The target is an acyl carrier protein from an unclassified member of the Caldilineaceae.

Target sequence: MYKMASVEDRLVTLLRDNLLPEETEIDLDADVSDWGATSLSILKFYQLLNSAFDIEIPSEEFCEIRTLRGLIERIDSELA

Starting nanobody, numbered sequentially along the chain: QVQLVETGGGLVQAGGSLRLSCATSGFSLILAVAGWYRQAPGKERELVASITASGRTEYADSVKGRFTISRDNAKNTISLEMNSLKPDDTAVYYCNIKLLFVKNGDNWGQGTQVTVSS

The two are predicted to dock like this:
């Protein structure tokens, strides 16, 4: 029986396949500002999300979101 | 697994130049803030330069105009070009990768010694 993949499942798979080391522990609530990063510092990641989910959320809207959980919620609302 | 290997350190006279290189593997640089830090004996490790996935750079005031950080995603390398070196630049230089969205995302190389003689 096939299960429709959640936004979380799809995002985690995307991260595991090409972006993050296999052994790392993903933290949905890690705040990007804790590393001194700005939201623009990962602009290419935002472009990848739009492509992977076939959506068109503007990068400046993604820039307001600081955690993967927030990104998941925003993408969920876009696909709903 | 994350691997960071620094090369290019050594002994150089004041006014000289060195280029440090950090070979990276096991992750994509698009979710990373890369940087070079340095630590002189008895001092705390300090940021020298950082570069984001989008290419945005920051520099410590003490190295602005003399050092240039760069990254080459095709070669998975982070570089620090150091010009007009001063004895005060003497330190162990560490490559640093801060991976976003993971626990314990702060990764360090073993360090490479830079010694600037007068």
């Amino acid at each position: 029986m096939y299960k429709m993949a959640s936004v979380e499942d799809r995002l985690v798979t995307l991260l595991r396949d090409n972006l993050l080391p296999e052994e790392t522990e993903i933290d949905l609530d890690a705040d990007v500002s804790d590393w001194g990063a700005t939201s623009l510092s990962i602009l290419k990641f935002y472009q990848l999300l739009n492509s992977a989910f076939d959506i068109e959320i503007p990068s400046e809207e993604f820039c307001e979101i600081r955690t993967l959980r927030g990104l998941i919620e925003r993408i969920d609302s876009e696909l709903a | 697994q994350v691997q960071l290997v620094e090369t290019g350190g050594g002994l150089v006279q004041a006014g000289g130049s060195l280029r440090l290189s950090c070979a990276t593997s096991g992750f994509s640089l698009i979710l990373a803030v890369a940087g070079w830090y340095r630590q002189a004996p008895g001092k705390e490790r300090e940021l020298v330069a950082s570069i984001t996935a989008s290419g945005r750079t920051e520099y410590a005031d003490s190295v602005k105009g003399r050092f240039t950080i760069s990254r080459d995603n095709a070669k998975n390398t982070i570089s620090l070009e150091m010009n007009s070196l001063k004895p005060d630049d003497t330190a162990v230089y560490y490559c640093n990768i801060k991976l976003l969205f993971v626990k314990n995302g702060d990764n360090w190389g073993q360090g490479t010694q830079v010694t600037v003689s007068s």

All structures and outcomes here are a model's predictions, plausible but never measured.

## Round 1: Ala53

Proline in place of Ala53, set against the starting nanobody, had the advantage in predicted binding. This CDR2 alanine had formed a backbone hydrogen bond with the target's Ser41. Proline gave that up and rested against Ser41 and Ile42, so a compact nonpolar ring may have suited the spot. Elsewhere, the binder's Leu31 reached Ile42 and its Arg56 bonded to Gly36's backbone, while its Ser54 lost a bond to Leu40. This became the working design.

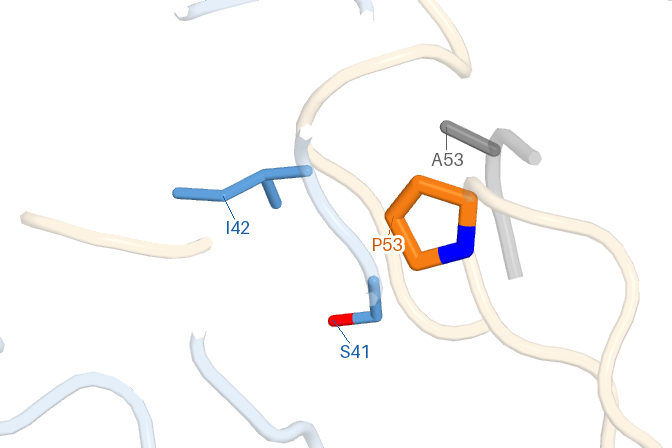
Proline in place of Ala53 beside Ser41 and Ile42, with the old side chain gray, the new one orange and target residues blue. Only one of the repeated predictions is pictured each time, with dashes for its possible hydrogen bonds; the text follows the consensus of the predictions, so the two can differ.

## Round 2: Ile30, Pro53 and Phe101

Carrying valine in place of Ile30, leucine in place of Pro53 and tryptophan in place of Phe101, the binder formed a far weaker predicted interaction than the working design. In CDR1, Val30 lost the target's Leu19 and Lys44, while Leu53 traded Ser41 and Ile42 for Trp35. In CDR3, Trp101 reached the target's Leu15 but left Phe45 and Thr67. No single mutation could be blamed, and all were dropped.

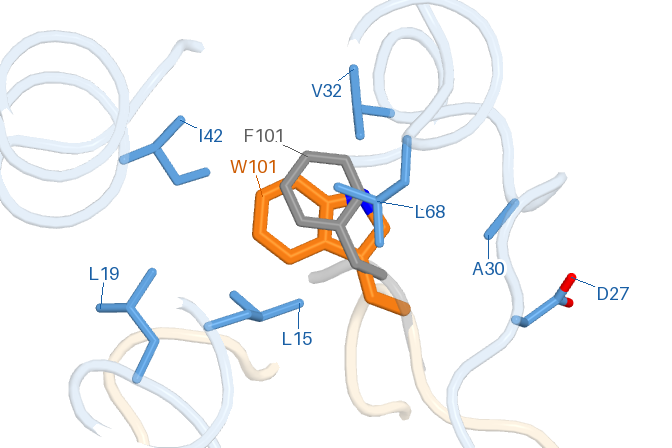
Tryptophan in place of Phe101, with the target's Leu15, Val32, Ile42 and Leu68.

## Round 3: Ser28

With lysine in place of Ser28, the binder was predicted to fall far short of the working design. Both versions of this CDR1 residue lay against the target's Leu19 and made a backbone hydrogen bond with it. The binder's Arg56 lost its bond to Gly36, but the contacts offered little explanation for so large a drop. Serine stayed.

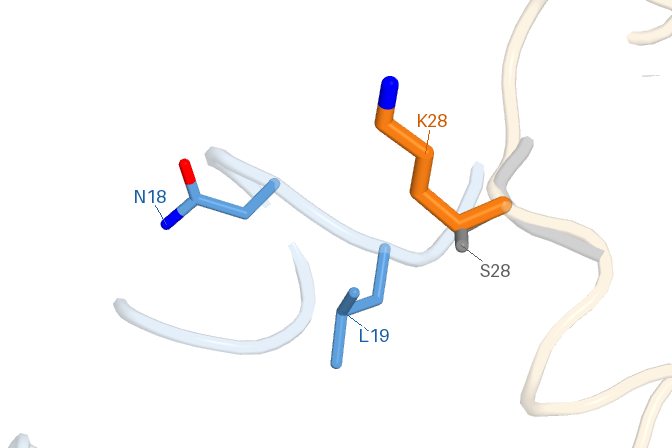
Lysine in place of Ser28, near the target's Asn18 and Leu19.

## Round 4: Arg56

Once tyrosine was put in place of Arg56, the modelled grip was about as tight as the working design's. The CDR2 arginine had bonded to the backbone of the target's Gly36, whereas tyrosine found no lasting partner, and the binder's Leu31 slipped off Ile42. That hydrogen bond was apparently dispensable, though arginine was retained.

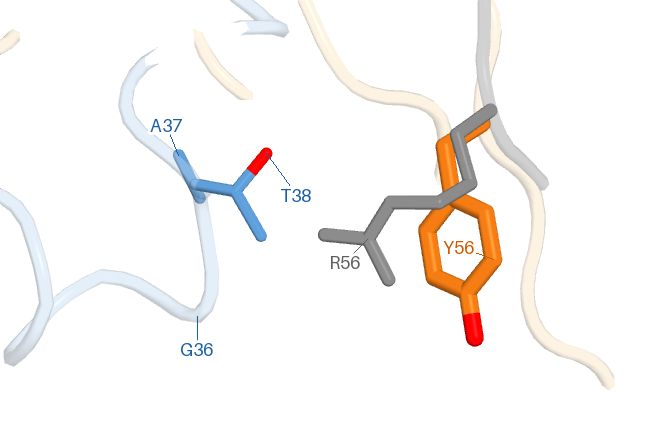
Tyrosine in place of Arg56, near the target's Gly36, Ala37 and Thr38.

## Round 5: Val33, Val102 and Lys103

With isoleucine in place of Val33, histidine in place of Val102 and tryptophan in place of Lys103, the target was expected to be held far more weakly. The model could not place this variant reliably. Val33 had only grazed the target, but Val102 had nestled against its Leu20, Thr24 and Ile26, and Lys103 had made a backbone hydrogen bond and a salt bridge with Glu25. Losing that charge pair may have contributed. The set was discarded.

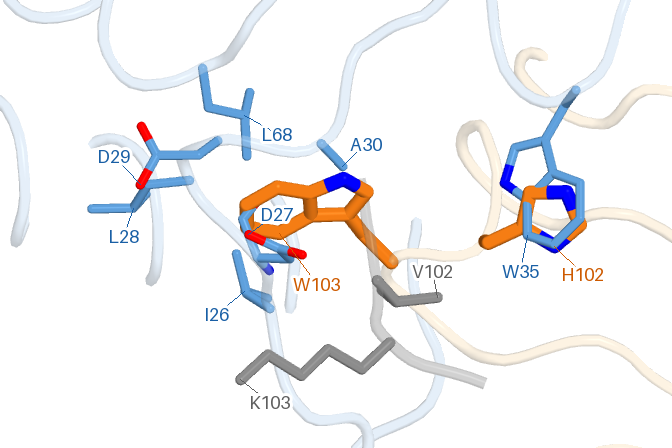
Tryptophan in place of Lys103 and histidine in place of Val102, overlaid on the earlier design's pose near the target's Ile26 and Asp27.

## Round 6: Leu31

Tyrosine in place of Leu31 left the working design far ahead in predicted binding. The CDR1 leucine had sat among the target's Leu19, Leu20, Ile42 and Phe45, and the variant had no convincing bound arrangement. A larger ring with a polar hydroxyl probably fitted this greasy patch poorly, and leucine remained.

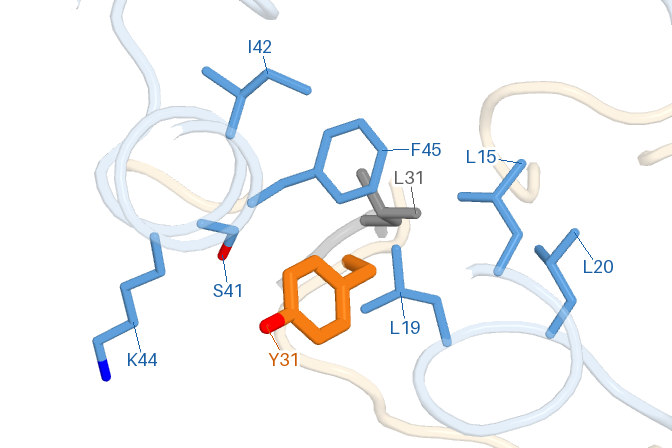
Tyrosine in place of Leu31, among the target's Leu19, Leu20, Ile42 and Phe45.

## Round 7: Ser28, Arg56 and Lys98

Carrying threonine in place of Ser28, tyrosine in place of Arg56 and proline in place of Lys98, the binder made a much weaker computed interaction, with no dependable placement. Tyr56 alone had been neutral, which cast suspicion on the other two. Ser28 had bonded to the target's Leu19, and Lys98 had leaned on Trp35 from CDR3, where proline might have distorted the backbone. None was kept.

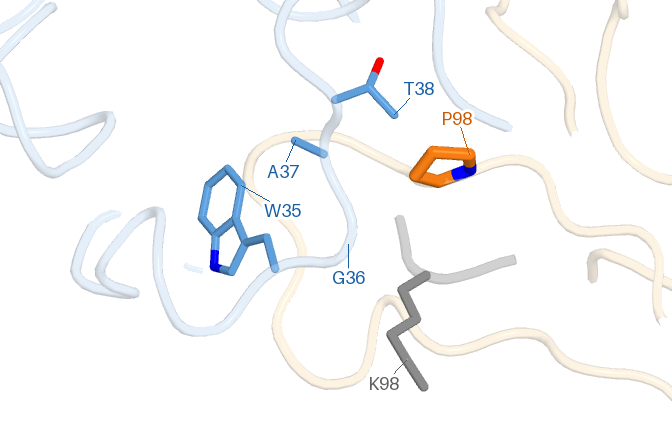
Proline in place of Lys98, near the target's Trp35, Gly36 and Ala37.

## Round 8: Phe101

Given leucine in place of Phe101, the binder badly underperformed the working design in the predictions. Phenylalanine had reached among the target's Val32, Ile42, Phe45, Thr67 and Leu68 while its backbone bonded to Asp27. With leucine, the model settled on no clear complex. The smaller side chain probably could not fill this pocket as the flat ring had, so phenylalanine stayed.

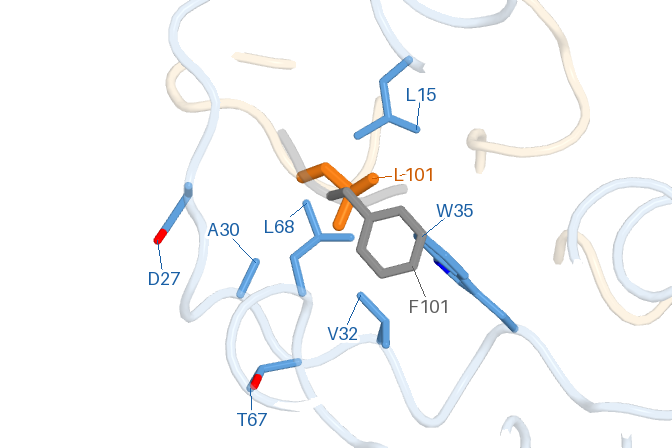
Leucine in place of Phe101, with the target's Asp27, Val32, Thr67 and Leu68.

## Round 9: Val33, Ser54 and Asp106

Once isoleucine stood in place of Val33, threonine in place of Ser54 and leucine in place of Asp106, the predicted grip was tighter than the working design's. In CDR1, valine had just brushed the target's Trp35 and Ala37, whereas the longer isoleucine settled against both and Gly36. Thr54 still touched Ser41, without serine's backbone bond, and Leu106 made no lasting contact.

The binder's Lys98 also gained hydrogen bonds with Trp35, and Pro53 shifted from Ile42 to Trp35, while Arg56 let go of Gly36. A closer fit around Trp35 was a plausible explanation, although no mutation could be credited alone. All three entered the working design.

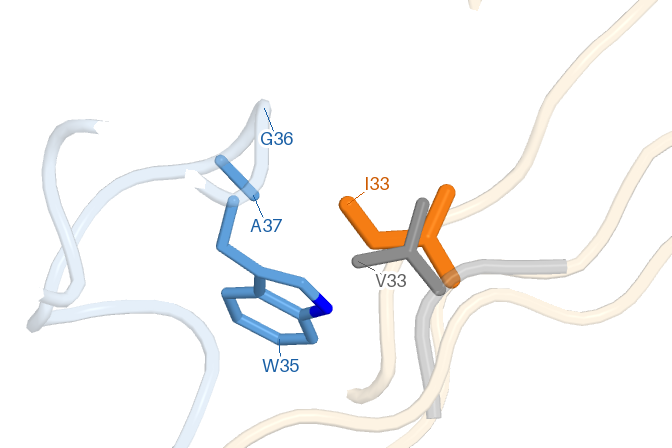
Isoleucine in place of Val33, beside the target's Trp35, Gly36 and Ala37.

## Round 10: Phe101

With tyrosine in place of Phe101, the target was predicted to be held more weakly. Tyrosine kept phenylalanine's contacts and added the target's Val32 and Thr67, but the binder's Ile33, Pro53 and Lys98 each lost an interaction around Trp35 and Gly36. Burying a hydroxyl among nonpolar residues may have cost more than the extra contact returned. Phenylalanine was kept.

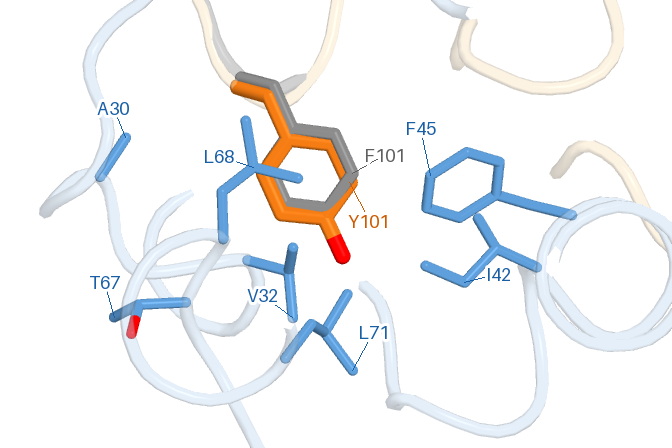
Tyrosine in place of Phe101, among the target's Val32, Ile42, Phe45, Thr67 and Leu68.

## Round 11: Ile33, Thr52 and Thr54

Valine in place of Ile33, serine in place of Thr52 and serine in place of Thr54 gave the working design a large predicted advantage. Each removed a methyl group's worth of bulk. Val33 only skimmed the target's Trp35, neither CDR2 serine stayed in touch with Ser41, and the binder's Lys98 lost its hydrogen bonds to Trp35. Together, the smaller residues seemed to loosen this side of the interface, and they were set aside.

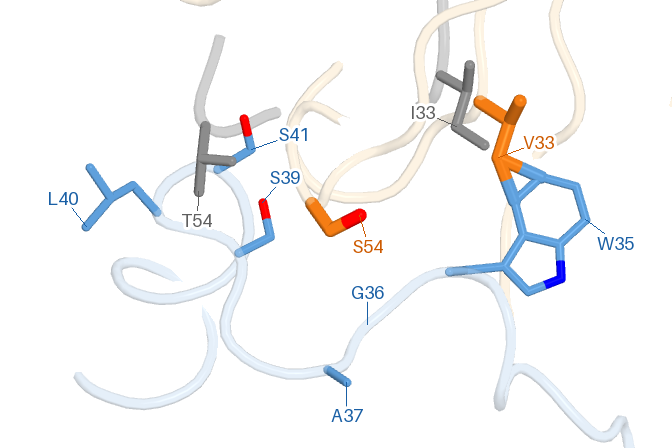
Valine in place of Ile33 and serine in place of Thr54, near the target's Trp35, Ala37 and Ser41.

## Round 12: Thr52, Thr54 and Phe101

Carrying serine in place of Thr52, serine in place of Thr54 and tryptophan in place of Phe101, the binder formed a far weaker modelled interaction. The serines preserved the threonines' contacts. Tryptophan kept phenylalanine's, added the target's Ala30, Val32 and Leu71, and bonded to Ala30's backbone. These gains did not explain the decline, and the working design stood.

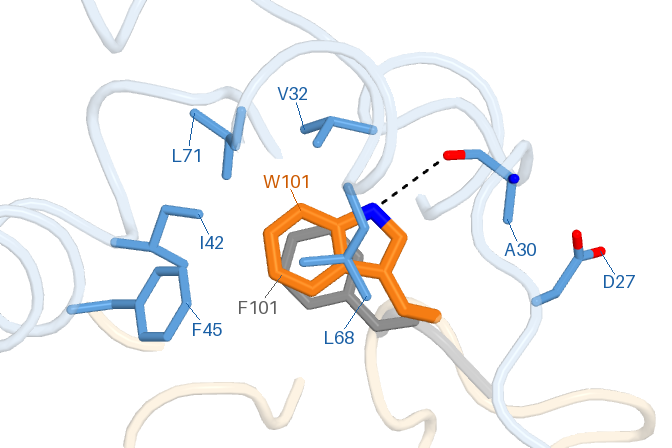
Tryptophan in place of Phe101, with the target's Ala30, Val32, Phe45 and Leu71.

## Round 13: Gly26, Ile30 and Leu99

With asparagine in place of Gly26, proline in place of Ile30 and isoleucine in place of Leu99, the binder was predicted to trail the working design badly, and its position was uncertain. Gly26 had skirted the target's Leu20 and Pro21, Ile30 had touched Leu19, and Leu99 had rested on Pro21. Removing a flexible glycine and adding a rigid proline might have reshaped CDR1, but the effects were inseparable. All were dropped.

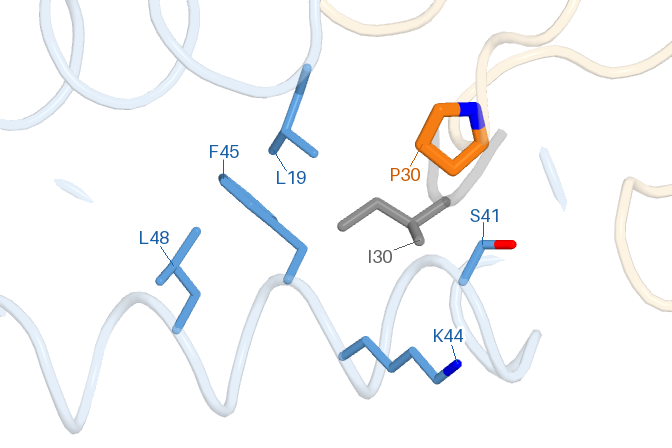
Proline in place of Ile30, near the target's Leu19, Lys44 and Phe45.

## Round 14: Leu100

Once proline was put in place of Leu100, the expected grip was far looser, and no trustworthy complex emerged. This CDR3 leucine had lain against the target's Val32, Trp35 and Ile42. Proline has less reach and restricts the backbone, which could also have unsettled neighbouring Phe101. Leucine stayed.

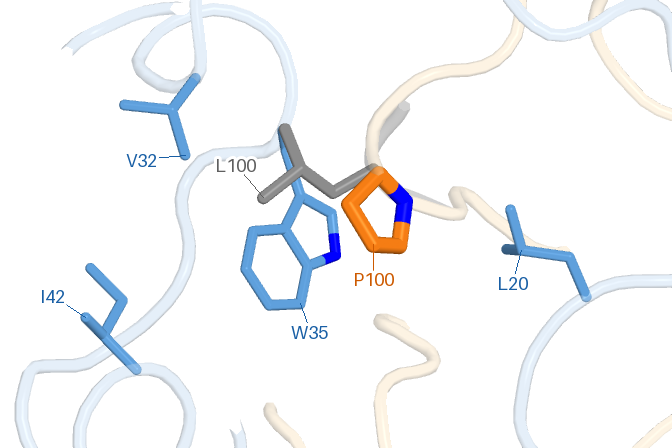
Proline in place of Leu100, with the target's Val32, Trp35 and Ile42.

## Round 15: Phe101

With leucine in place of Phe101, now in the updated working design, the predicted hold was far weaker. Phenylalanine had engaged the target's Ile42, Phe45 and Leu68, while the leucine variant again could not be positioned with confidence. The mutations from round 9 apparently could not compensate for the missing ring, which was retained.

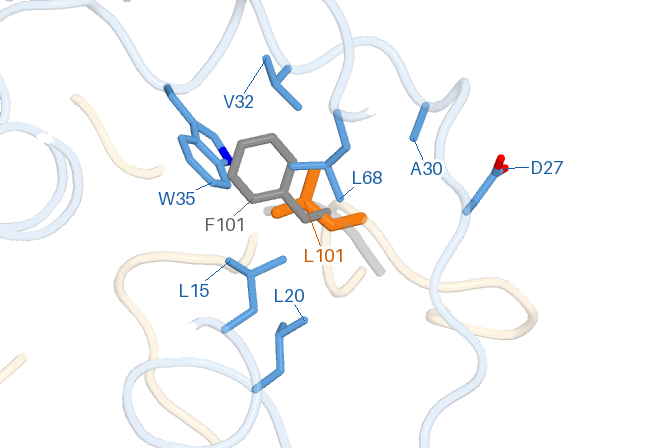
Leucine in place of Phe101, near the target's Leu15, Val32 and Leu68.

## Round 16: Lys98

Arginine in place of Lys98 left the advantage in predicted binding with the working design. Arginine preserved the positive charge and still lay against the target's Trp35, but lost lysine's hydrogen bonds to it. Its broader, flat tip perhaps could not adopt the same geometry, so lysine remained.

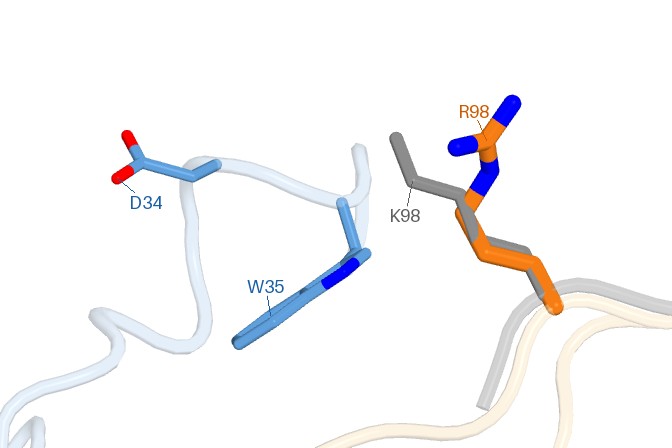
Arginine in place of Lys98, beside the target's Asp34 and Trp35.

## Round 17: Pro53

Carrying histidine in place of Pro53, the binder made a far weaker predicted interaction and had no well-defined position on the target. Proline had touched the target's Trp35 and Ser41. A larger, polar histidine may have crowded that space or freed the loop from a useful shape. It was not adopted.

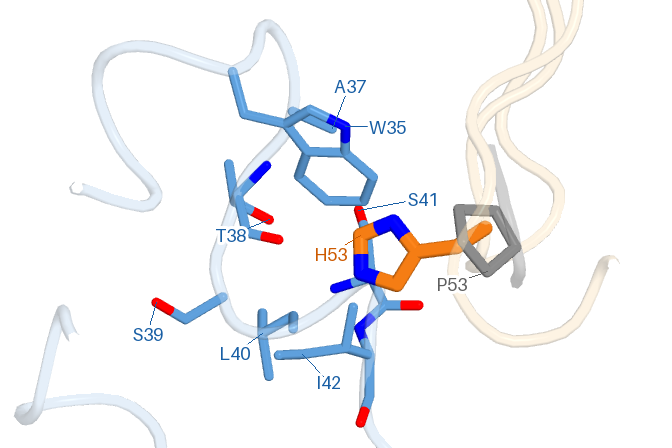
Histidine in place of Pro53, overlaid on the earlier design's pose near the target's Trp35, Ser41 and Ile42.

## What the target wants

The best design came from round 9, with proline in place of Ala53, isoleucine in place of Val33, threonine in place of Ser54 and leucine in place of Asp106. Its predicted binding was far better than the starting nanobody's, with moderate confidence in the interface.

Final sequence: QVQLVETGGGLVQAGGSLRLSCATSGFSLILAIAGWYRQAPGKERELVASITPTGRTEYADSVKGRFTISRDNAKNTISLEMNSLKPDDTAVYYCNIKLLFVKNGLNWGQGTQVTVSS

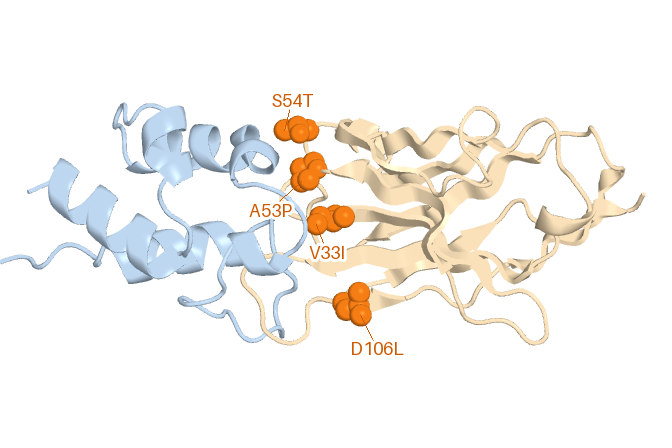
The final complex, with the target pale blue, the binder pale orange and side chains that differ from the start as orange spheres.

The predictions favored a nonpolar core, with the binder's Leu31, Leu100 and Phe101 gathered around the target's Ile42. Position 101 did best with phenylalanine, ahead of smaller leucine and more polar tyrosine. Around the target's Trp35 and Ser41, they favored compact proline at 53, hydrogen-bonding lysine at 98 and, as a group, the branched Ile33, Thr52 and Thr54. The binder's Ser28 and Lys103 secured the edges through backbone bonds to Leu19 and Glu25, with Lys103 adding a salt bridge, while Arg56 appeared replaceable.

They argued against lysine at 28, tyrosine at 31, histidine at 53, arginine at 98 and proline at 100. More contact alone was not enough: the model generally preferred side chains whose size and polarity matched their surroundings.